Minibinder substitutions against a Burkholderia DUF3304 protein

The target is a DUF3304 domain-containing protein from Burkholderia, possibly just one domain of it: MTLAKFRSPIFGAVFSSFTLTACTNFTDDQLAGDGQALAMVPANHTDRYAVHIFIDKYWAGDVSAQAGGTKAACCFPGRKDWSKPISVTWEWGREEDAETKAITMPAEKHSALVNFPAHGPHQDPNWRKSDAYLCVIFRDLNTVALAFSPSGTECLTK

The starting design is a helical binder of 65 residues: MLTIEELLEILKNKELEPYMTKEEFYYNMNKIGYLDHLLGKGEEISEEYYEAVIEFMDKIIKKAQ

Backbone model:
């Protein structure tokens, strides 16, 4: 199996359109109930770059220091019961002195068992008010939280 | 031949149930997103992971036809 399949004009066009449009469409389709799929958005209130962020097996993106609320990863599947905790894993990226190239902070792998907000994502007849986002919030270097949000940008306020 | 819009409508629809579960679909979509991210950064990707994504895309394309 080779990269040649990705270079096909037909395959490439379907691949690109499929990932973007399918994520958006499935979000709209799921606004009706507890089975709603959620786009995952990191929000980072620390001074370190977070990479390889996962909620269980689902990749949730990366995020620069003191940043977030912009890029979203599709999609965490909806649940009927949000009371069980879930594993969140991430890495703090390696840091180097710009002049000497000496490593000033090593890469650090982290894992935590984290609770969802027990009520689950808010559902509203006005879909713009419904929670379509699952925020992964780094409050400090050892503290991660999960929240639901109607927008990626509001993940920065949770 | 189905258009991209028709394919997305089929995939959005509950008709996916005979083909795969919604959870399977979301996980495969997530794997595609991660693959795209890794390719964009030039990071290494295992052949098994890459082949699984290609196989999923081939399945979806066949289903749309």
């Amino acid at each position: 199996m080779t990269l040649a399949k990705f270079r096909s004009p037909i395959f490439g066009a379907v691949f690109s359109s499929f990932t973007l449009t399918a994520c958006t469409n499935f979000t709209d389709d799921q606004l009706a109930g507890d089975g709603q799929a959620l786009a995952m958005v990191p929000a980072n209130h620390t001074d370190r770059y977070a990479v390889h962020i996962f909620i269980d097996k689902y990749w949730a993106g990366d995020v620069s220091a003191q940043a977030g609320g912009t890029k979203a990863a599709c999609c965490f599947p909806g649940r009927k019961d949000w009371s069980k905790p879930i594993s969140v894993t991430w890495e703090w990226g390696r840091e180097e002195d710009a002049e000497t190239k000496a490593i000033t902070m090593p890469a650090e792998k982290h894992s935590a068992l984290v609770n969802f907000p027990a009520h689950g994502p808010h559902q509203d007849p006005n879909w713009r008010k419904s929670d379509a986002y699952l925020c992964v919030i780094f409050r400090d270097l050892n503290t991660v939280a999960l929240a639901f949000s109607p927008s990626g940008t509001e993940c920065l306020t949770k | 031949m189905l258009t991209i819009e028709e394919l997305l409508e089929i995939l959005k629809n509950k008709e996916l149930e005979p083909y795969m579960t919604k959870e399977e679909f979301y996980y495969n979509m997530n794997k595609i997103g991660y693959l795209d991210h890794l390719l964009g950064k030039g990071e290494e990707i295992s052949e098994e992971y890459y082949e699984a994504v290609i196989e999923f895309m081939d399945k979806i394309i066949k289903k749309a036809q």

The site includes the target's strand residues Phe54, Tyr58 and Trp59 and nearby loop residues His52, Lys57, Cys74 and Pro77, all facing binder helix 3. The starting binder also covers a largely hydrophobic stretch near the target's N-terminus, including Phe6, Phe11, Phe15, Phe18 and Phe26. Every structure and binding outcome described here is computed, not measured.

If the binder is given Lys22Arg+Glu23Val+Met29Gln, it is predicted to bind the target far worse than the starting design. All three sit in helix 3, where Lys22 grazes target Gln30, Glu23 rests on target Pro77 and Met29 lies against target Phe18 and Thr19. The mutant has no reliable pose, so its contacts cannot explain the loss.

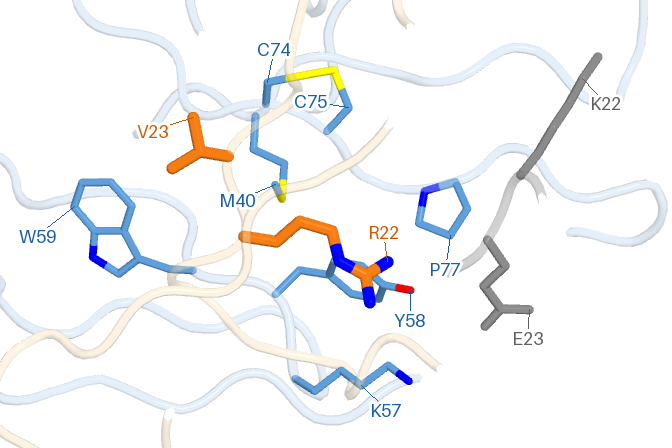
Glu23Val and Lys22Arg overlaid on the starting pose near target Tyr58 and Pro77, with old side chains gray, new ones orange and target residues blue. The close-ups each come from a single predicted structure, whose polar contacts are dashed; some don't hold up in repeat predictions, and the text doesn't count them.

Predicted binding with Lys22Arg+Met57Ile holds about level. Arg22 brushes the target around Leu31 and Ala32. In helix 4, Met57 lies against target Phe11 and Phe15, whereas the shorter, branched Ile57 only skims Phe11. The pose shifts and binder Ile32 leaves target Thr19, at no evident net cost. The start remains the running best.

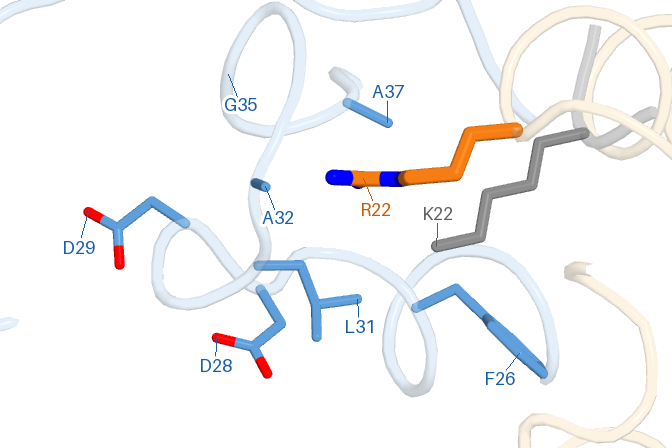
Lys22Arg beside target Phe26, Leu31, Ala32 and Ala37.

If Lys22Arg+Asp58Asn is made, the binder is expected to bind about equally well. Arg22 hydrogen-bonds to the backbone of target Gln30 and leans on target Leu31, while binder position 58, in helix 4, makes no lasting contact either way. Arginine is well suited to reaching backbone carbonyls, but the bond brings no clear gain here.

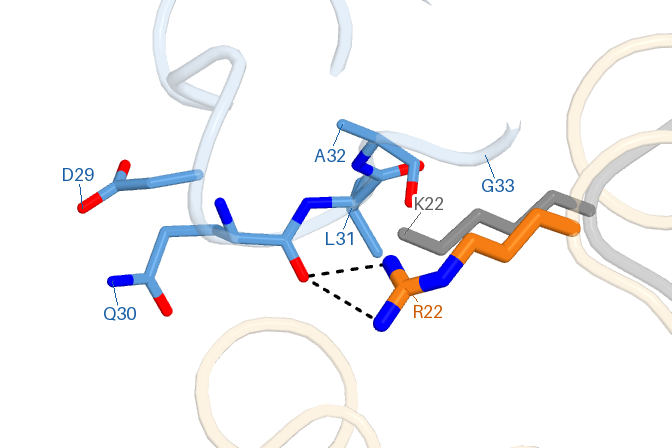
Lys22Arg beside target Gln30 and Leu31.

Mutant Phe25Leu+Tyr27His shows essentially no change in predicted affinity. In helix 3, His27 keeps the place of Tyr27 against target Lys57 and Tyr58, so a smaller ring seems to serve. Leu25 loses the contact Phe25 makes with target Phe26, as does binder Leu11, which suggests that this target ring contributes little.

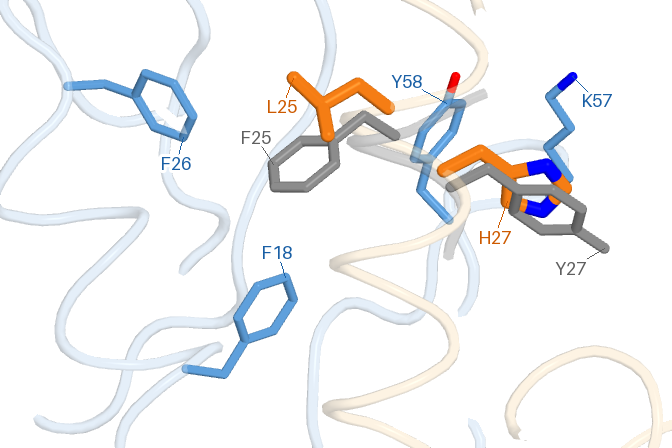
Tyr27His and Phe25Leu with target Phe18, Phe26, Lys57 and Tyr58.

There is reason to expect that Asn30Arg+Ile32Leu+Ile61Leu makes binding far weaker. No dependable pose emerges. In helix 3, Asn30 nestles against target Tyr58, Trp59 and Cys74 and hydrogen-bonds to the backbone of the last two, a fit that a long, charged arginine could hardly copy. That is a plausible cause, but Ile32, on target Phe15 and Thr19, and Ile61, clear of the target in helix 4, change too.

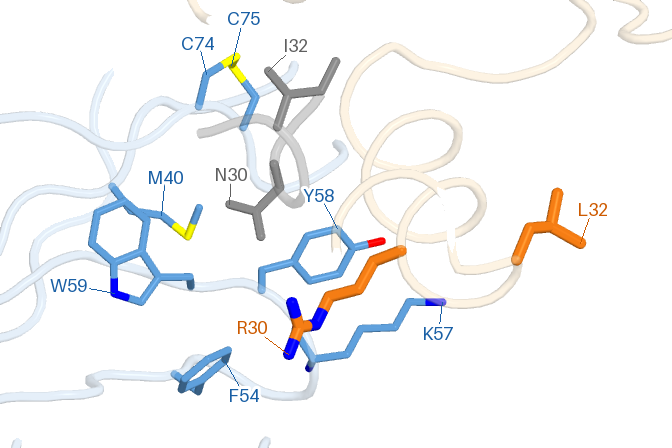
Asn30Arg and Ile32Leu overlaid on the starting pose near target Tyr58, Trp59 and Cys74.

Given Glu23Leu+Tyr26Asn+Tyr27Lys, the binder is predicted to bind worse. Leu23 still touches target Pro77. Tyr26 in helix 3, however, spans target Phe26, Ala37 and Pro77 and hydrogen-bonds to target Gln30, while Asn26 merely grazes Ala37 and Cys75. Lys27 keeps its neighbors but brings a positive charge close to target Lys57. The pose shifts, and both lost packing and repulsion may contribute.

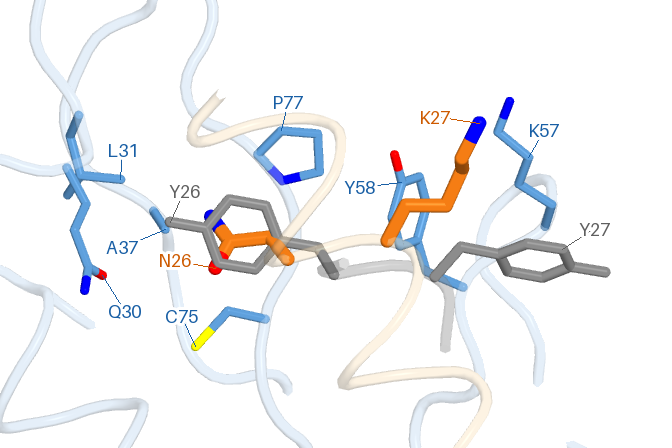
Tyr26Asn and Tyr27Lys with target Ala37, Lys57, Tyr58 and Pro77.

Computed binding with Leu8Asn+Tyr50Trp worsens sharply, leaving no trustworthy pose. Leu8 in helix 1 lies on target Thr21 and Ala22. Tyr50 in helix 4 covers target Thr2, Leu3 and Phe6 and hydrogen-bonds to the Thr2 backbone. The first substitution makes a greasy position polar and the second trades a hydroxyl for bulk; either could be responsible.

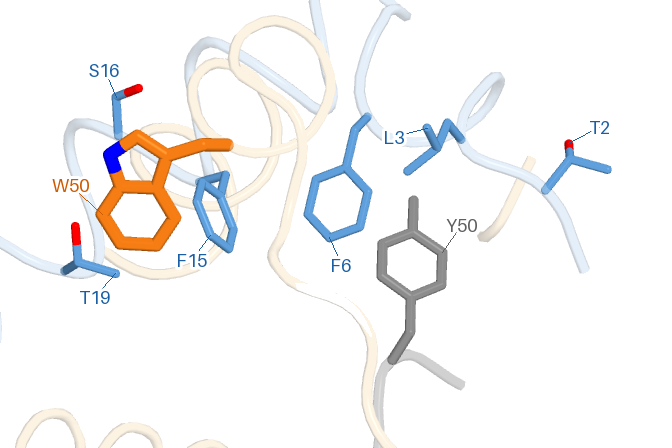
Tyr50Trp overlaid on the starting pose near target Thr2, Leu3 and Phe6.

If Glu43Arg+Phe56Arg+Ile61His is made, the binder is predicted to bind worse. Glu43, in a loop, just reaches target His52, and Arg43 does not stay in touch. Positions 56 and 61 in helix 4 are clear of the target before and after. The binder adopts a different pose, which these contacts do not explain; replacing two hydrophobic residues may disturb its own fold.

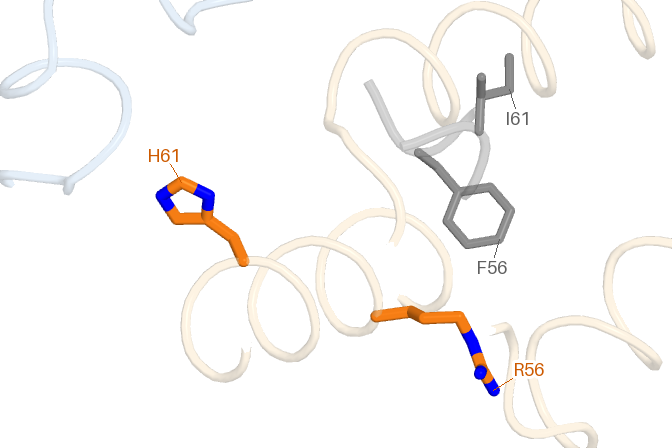
Phe56Arg and Ile61His, with the old binder overlaid on the new pose and no target residue close enough to draw.

Mutant Leu11Gln+Glu23Met shows a large loss in predicted affinity and cannot be placed with confidence. Leu11 in helix 1 sits against target Phe18 and Phe26, which a polar glutamine should suit less well. Position 23 also changes beside target Pro77, so the two effects cannot be separated.

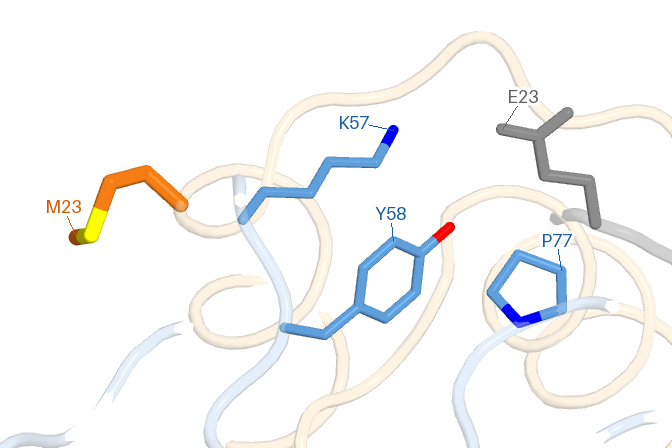
Glu23Met overlaid on the starting pose near target Lys57, Tyr58 and Pro77.

There is reason to expect that Glu51Ile+Ile54Trp+Ile60Glu makes binding much weaker. All three are in helix 4, where Glu51 touches target Met1, Ile54 touches target Phe6 and Ile60 has no stable partner on the target. Tryptophan might crowd the interface, or glutamate might unsettle the binder's packing, but there is no credible pose in which to check.

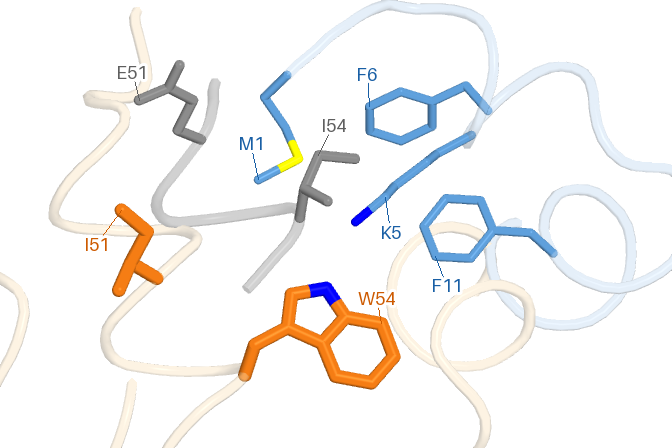
Ile54Trp and Glu51Ile overlaid on the starting pose near target Met1, Phe6 and Phe11.

With Leu11Gln+Tyr26Phe, the binder is expected to bind worse. It takes a different pose, in which Gln11 has left the target. The new ring at binder position 26 covers target Ala37, Cys75 and Pro77, but lacks the hydroxyl that bonded to target Gln30. Both mutants with Gln11 fare poorly, which casts suspicion on it without isolating it.

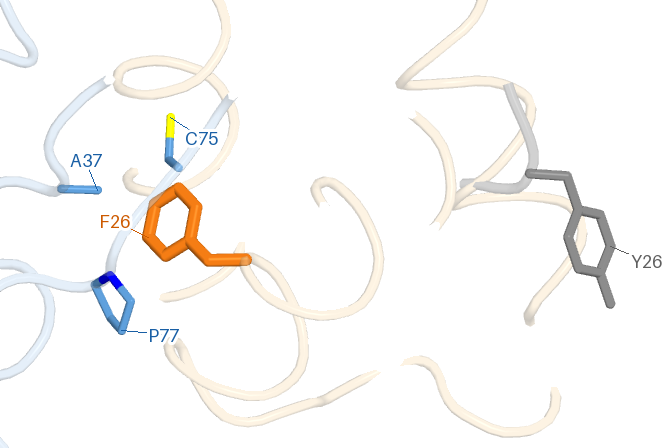
Tyr26Phe with target Ala37, Cys75 and Pro77, the old binder overlaid on the new pose.

Modelled binding with Lys12Leu+Lys41Arg holds roughly steady. In helix 1, Lys12 skims target Asn25 and Asp29, whereas Leu12 settles on target Phe26 as binder Leu11 leaves it. In helix 3, the salt bridge from Lys41 to target Asp62 gives way to a hydrogen bond from Arg41 to target Tyr49. Binder Tyr34 adds packing on target His52. The exchanges appear to balance.

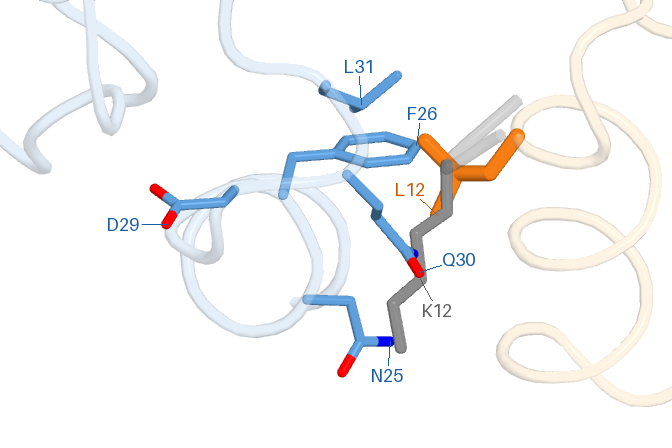
Lys12Leu beside target Asn25, Phe26 and Asp29.

If Tyr26Val+His37Leu is made, the binder is expected to bind far worse, and no convincing pose is found. Helix 3 loses two rings: Tyr26 over target Ala37 and Pro77, and His37 against target Trp59. Valine and leucine are hydrophobic but lack a broad, flat face, which may be what these surfaces need.

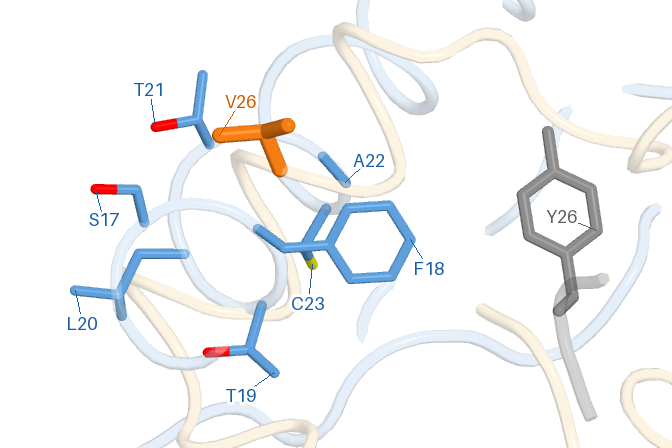
Tyr26Val overlaid on the starting pose, with target residues Ser17 to Cys23.

Mutant Glu43Asn+Met57Ile shows a loss in predicted affinity. Asn43 gives up the light touch on target His52, and Ile57 loses target Phe11 and Phe15. As the pose shifts, binder Met29 gains target Phe26 and binder Tyr50 gains target Phe11, while binder Ile32 loses target Thr19. Met57Ile was tolerated alongside Lys22Arg, so losing Glu43 may matter, although Arg22 is also absent here.

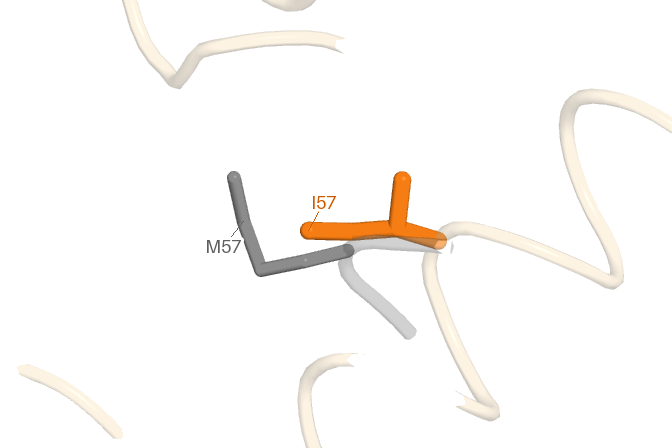
Met57Ile, with the old binder overlaid on the new pose and no target residue near enough to draw.

There is reason to expect that Lys22Arg+Met29Gln+Met57Ile makes binding far stronger, and this mutant becomes the running best. The pose is different. Arg22 only brushes target Gln30, Gln29 leaves target Phe18 and Thr19 to graze Cys74, and Ile57 is off the target. Since Lys22Arg+Met57Ile was neutral, Met29Gln makes the difference in this background, though it was also part of the first mutant's steep loss. The new contacts are too faint to explain the gain. Perhaps removing both methionines releases the target's N-terminal phenylalanines and lets the binder settle into a better position.

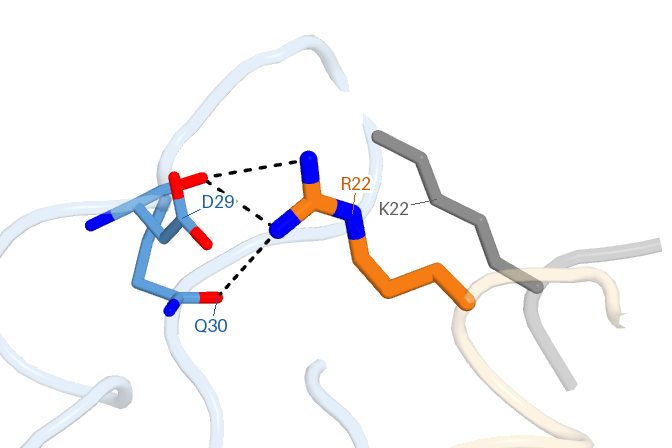
Lys22Arg beside target Asp29 and Gln30.

If the running best is given Glu23Val+Lys31Met, it is predicted to bind better, and both helix 3 substitutions are carried forward. Val23 keeps the contact with target Pro77, offering a nonpolar side chain to a nonpolar ring, while position 31 stays off the target. The pose shifts and binder His37 loses a hydrogen bond to target Asp62. Neither substitution is tested alone. The design now contains all of the first mutant's substitutions, so their effect evidently depends on the surrounding sequence.

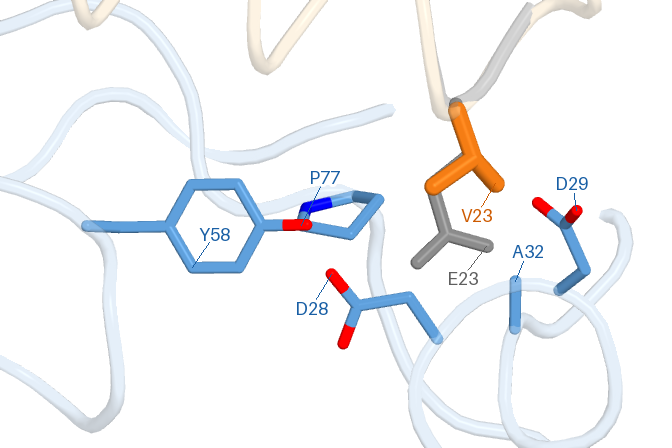
Glu23Val near target Tyr58 and Pro77, the old binder overlaid on the new pose.

Predicted binding with Met1Arg+Glu15Leu holds near that of the running best, which stays unchanged. The pose shifts, but neither the binder's first residue nor position 15 in helix 2 engages the target before or after, consistent with the lack of effect.

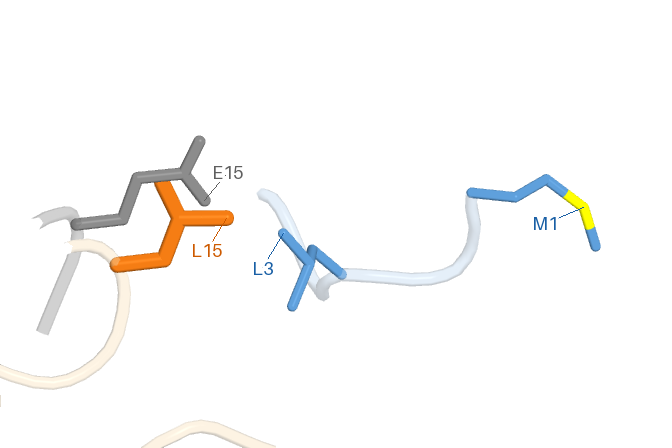
Glu15Leu with target Met1 and Leu3.

If Leu7Met+Ile61Tyr is made, the binder is expected to bind about equally well. Position 7 in helix 1 remains clear of the target. Ile61 touches target Phe6 in the running best, and Tyr61 touches target Leu3 instead, exchanging one hydrophobic partner for another. The pose shifts and binder Tyr26 loses target Pro77, with no clear net change.

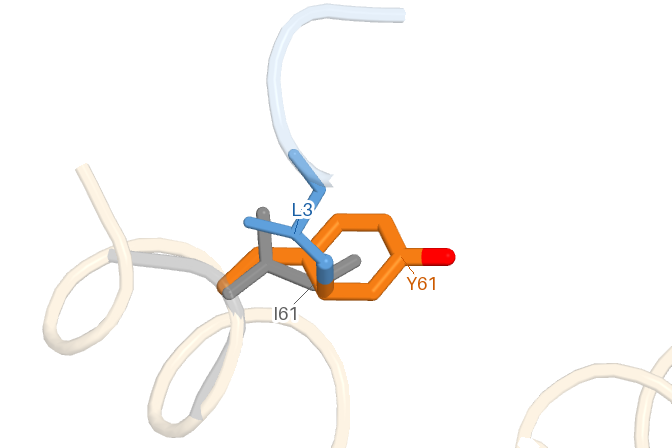
Ile61Tyr beside target Leu3, the old binder overlaid on the new pose.

Mutant Tyr27Gln+Tyr50Pro shows a loss in predicted affinity. Gln27 still meets target Lys57 and Tyr58, but without a ring. Position 50 is by now off the target, yet proline can distort helix 4. In the shifted pose, binder His37 regains its hydrogen bond to target Asp62 and binder Glu43 loses one to target His52. Either substitution could account for the decline.

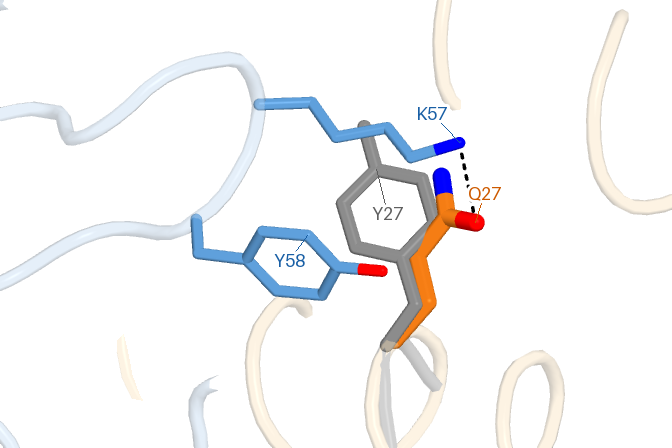
Tyr27Gln with target Lys57 and Tyr58, the old binder overlaid on the new pose.

The best design overall carries Lys22Arg+Glu23Val+Met29Gln+Lys31Met+Met57Ile. Its modelled interface is confident, and it is predicted to bind far better than the start: MLTIEELLEILKNKELEPYMTRVEFYYNQNMIGYLDHLLGKGEEISEEYYEAVIEFIDKIIKKAQ

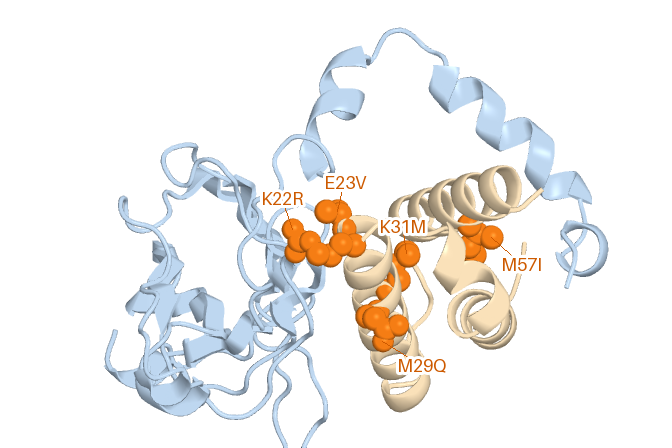
The final complex, with the target pale blue, the binder pale orange and side chains that differ from the start as orange spheres.

The predictions favor an interface carried by binder helix 3. At its center, a compact amide, Asn30, bonds to the backbone of target Trp59 and Cys74. Rings surround it: Tyr26 on target Ala37, Cys75 and Pro77; tyrosine or histidine at position 27 on target Lys57 and Tyr58; Tyr34 on target His52, Phe54 and Trp59; and His37 on target Trp59. At one end, Arg22 bonds to the backbone of target Gly33 and Pro77, and the small, nonpolar Val23 rests on that proline. At the other, Glu43 bonds to target His52 and binder Tyr49 packs against target Phe54. Binder Ile10 and Ile61 give target Phe6 hydrophobic cover.

The predictions also favor glutamine at binder position 29 when Arg22 and Ile57 accompany it, and they do not require the original grip on target Phe11, Phe15, Phe18 and Phe26. They argue against a bulky residue at binder position 30, small ones at 26, a positive charge facing target Lys57, replacement of Glu43, glutamine at 11 and proline within helix 4, although each was seen only alongside other substitutions. Binder Glu24 remains close to the like charge of target Asp29, and changing it is untested.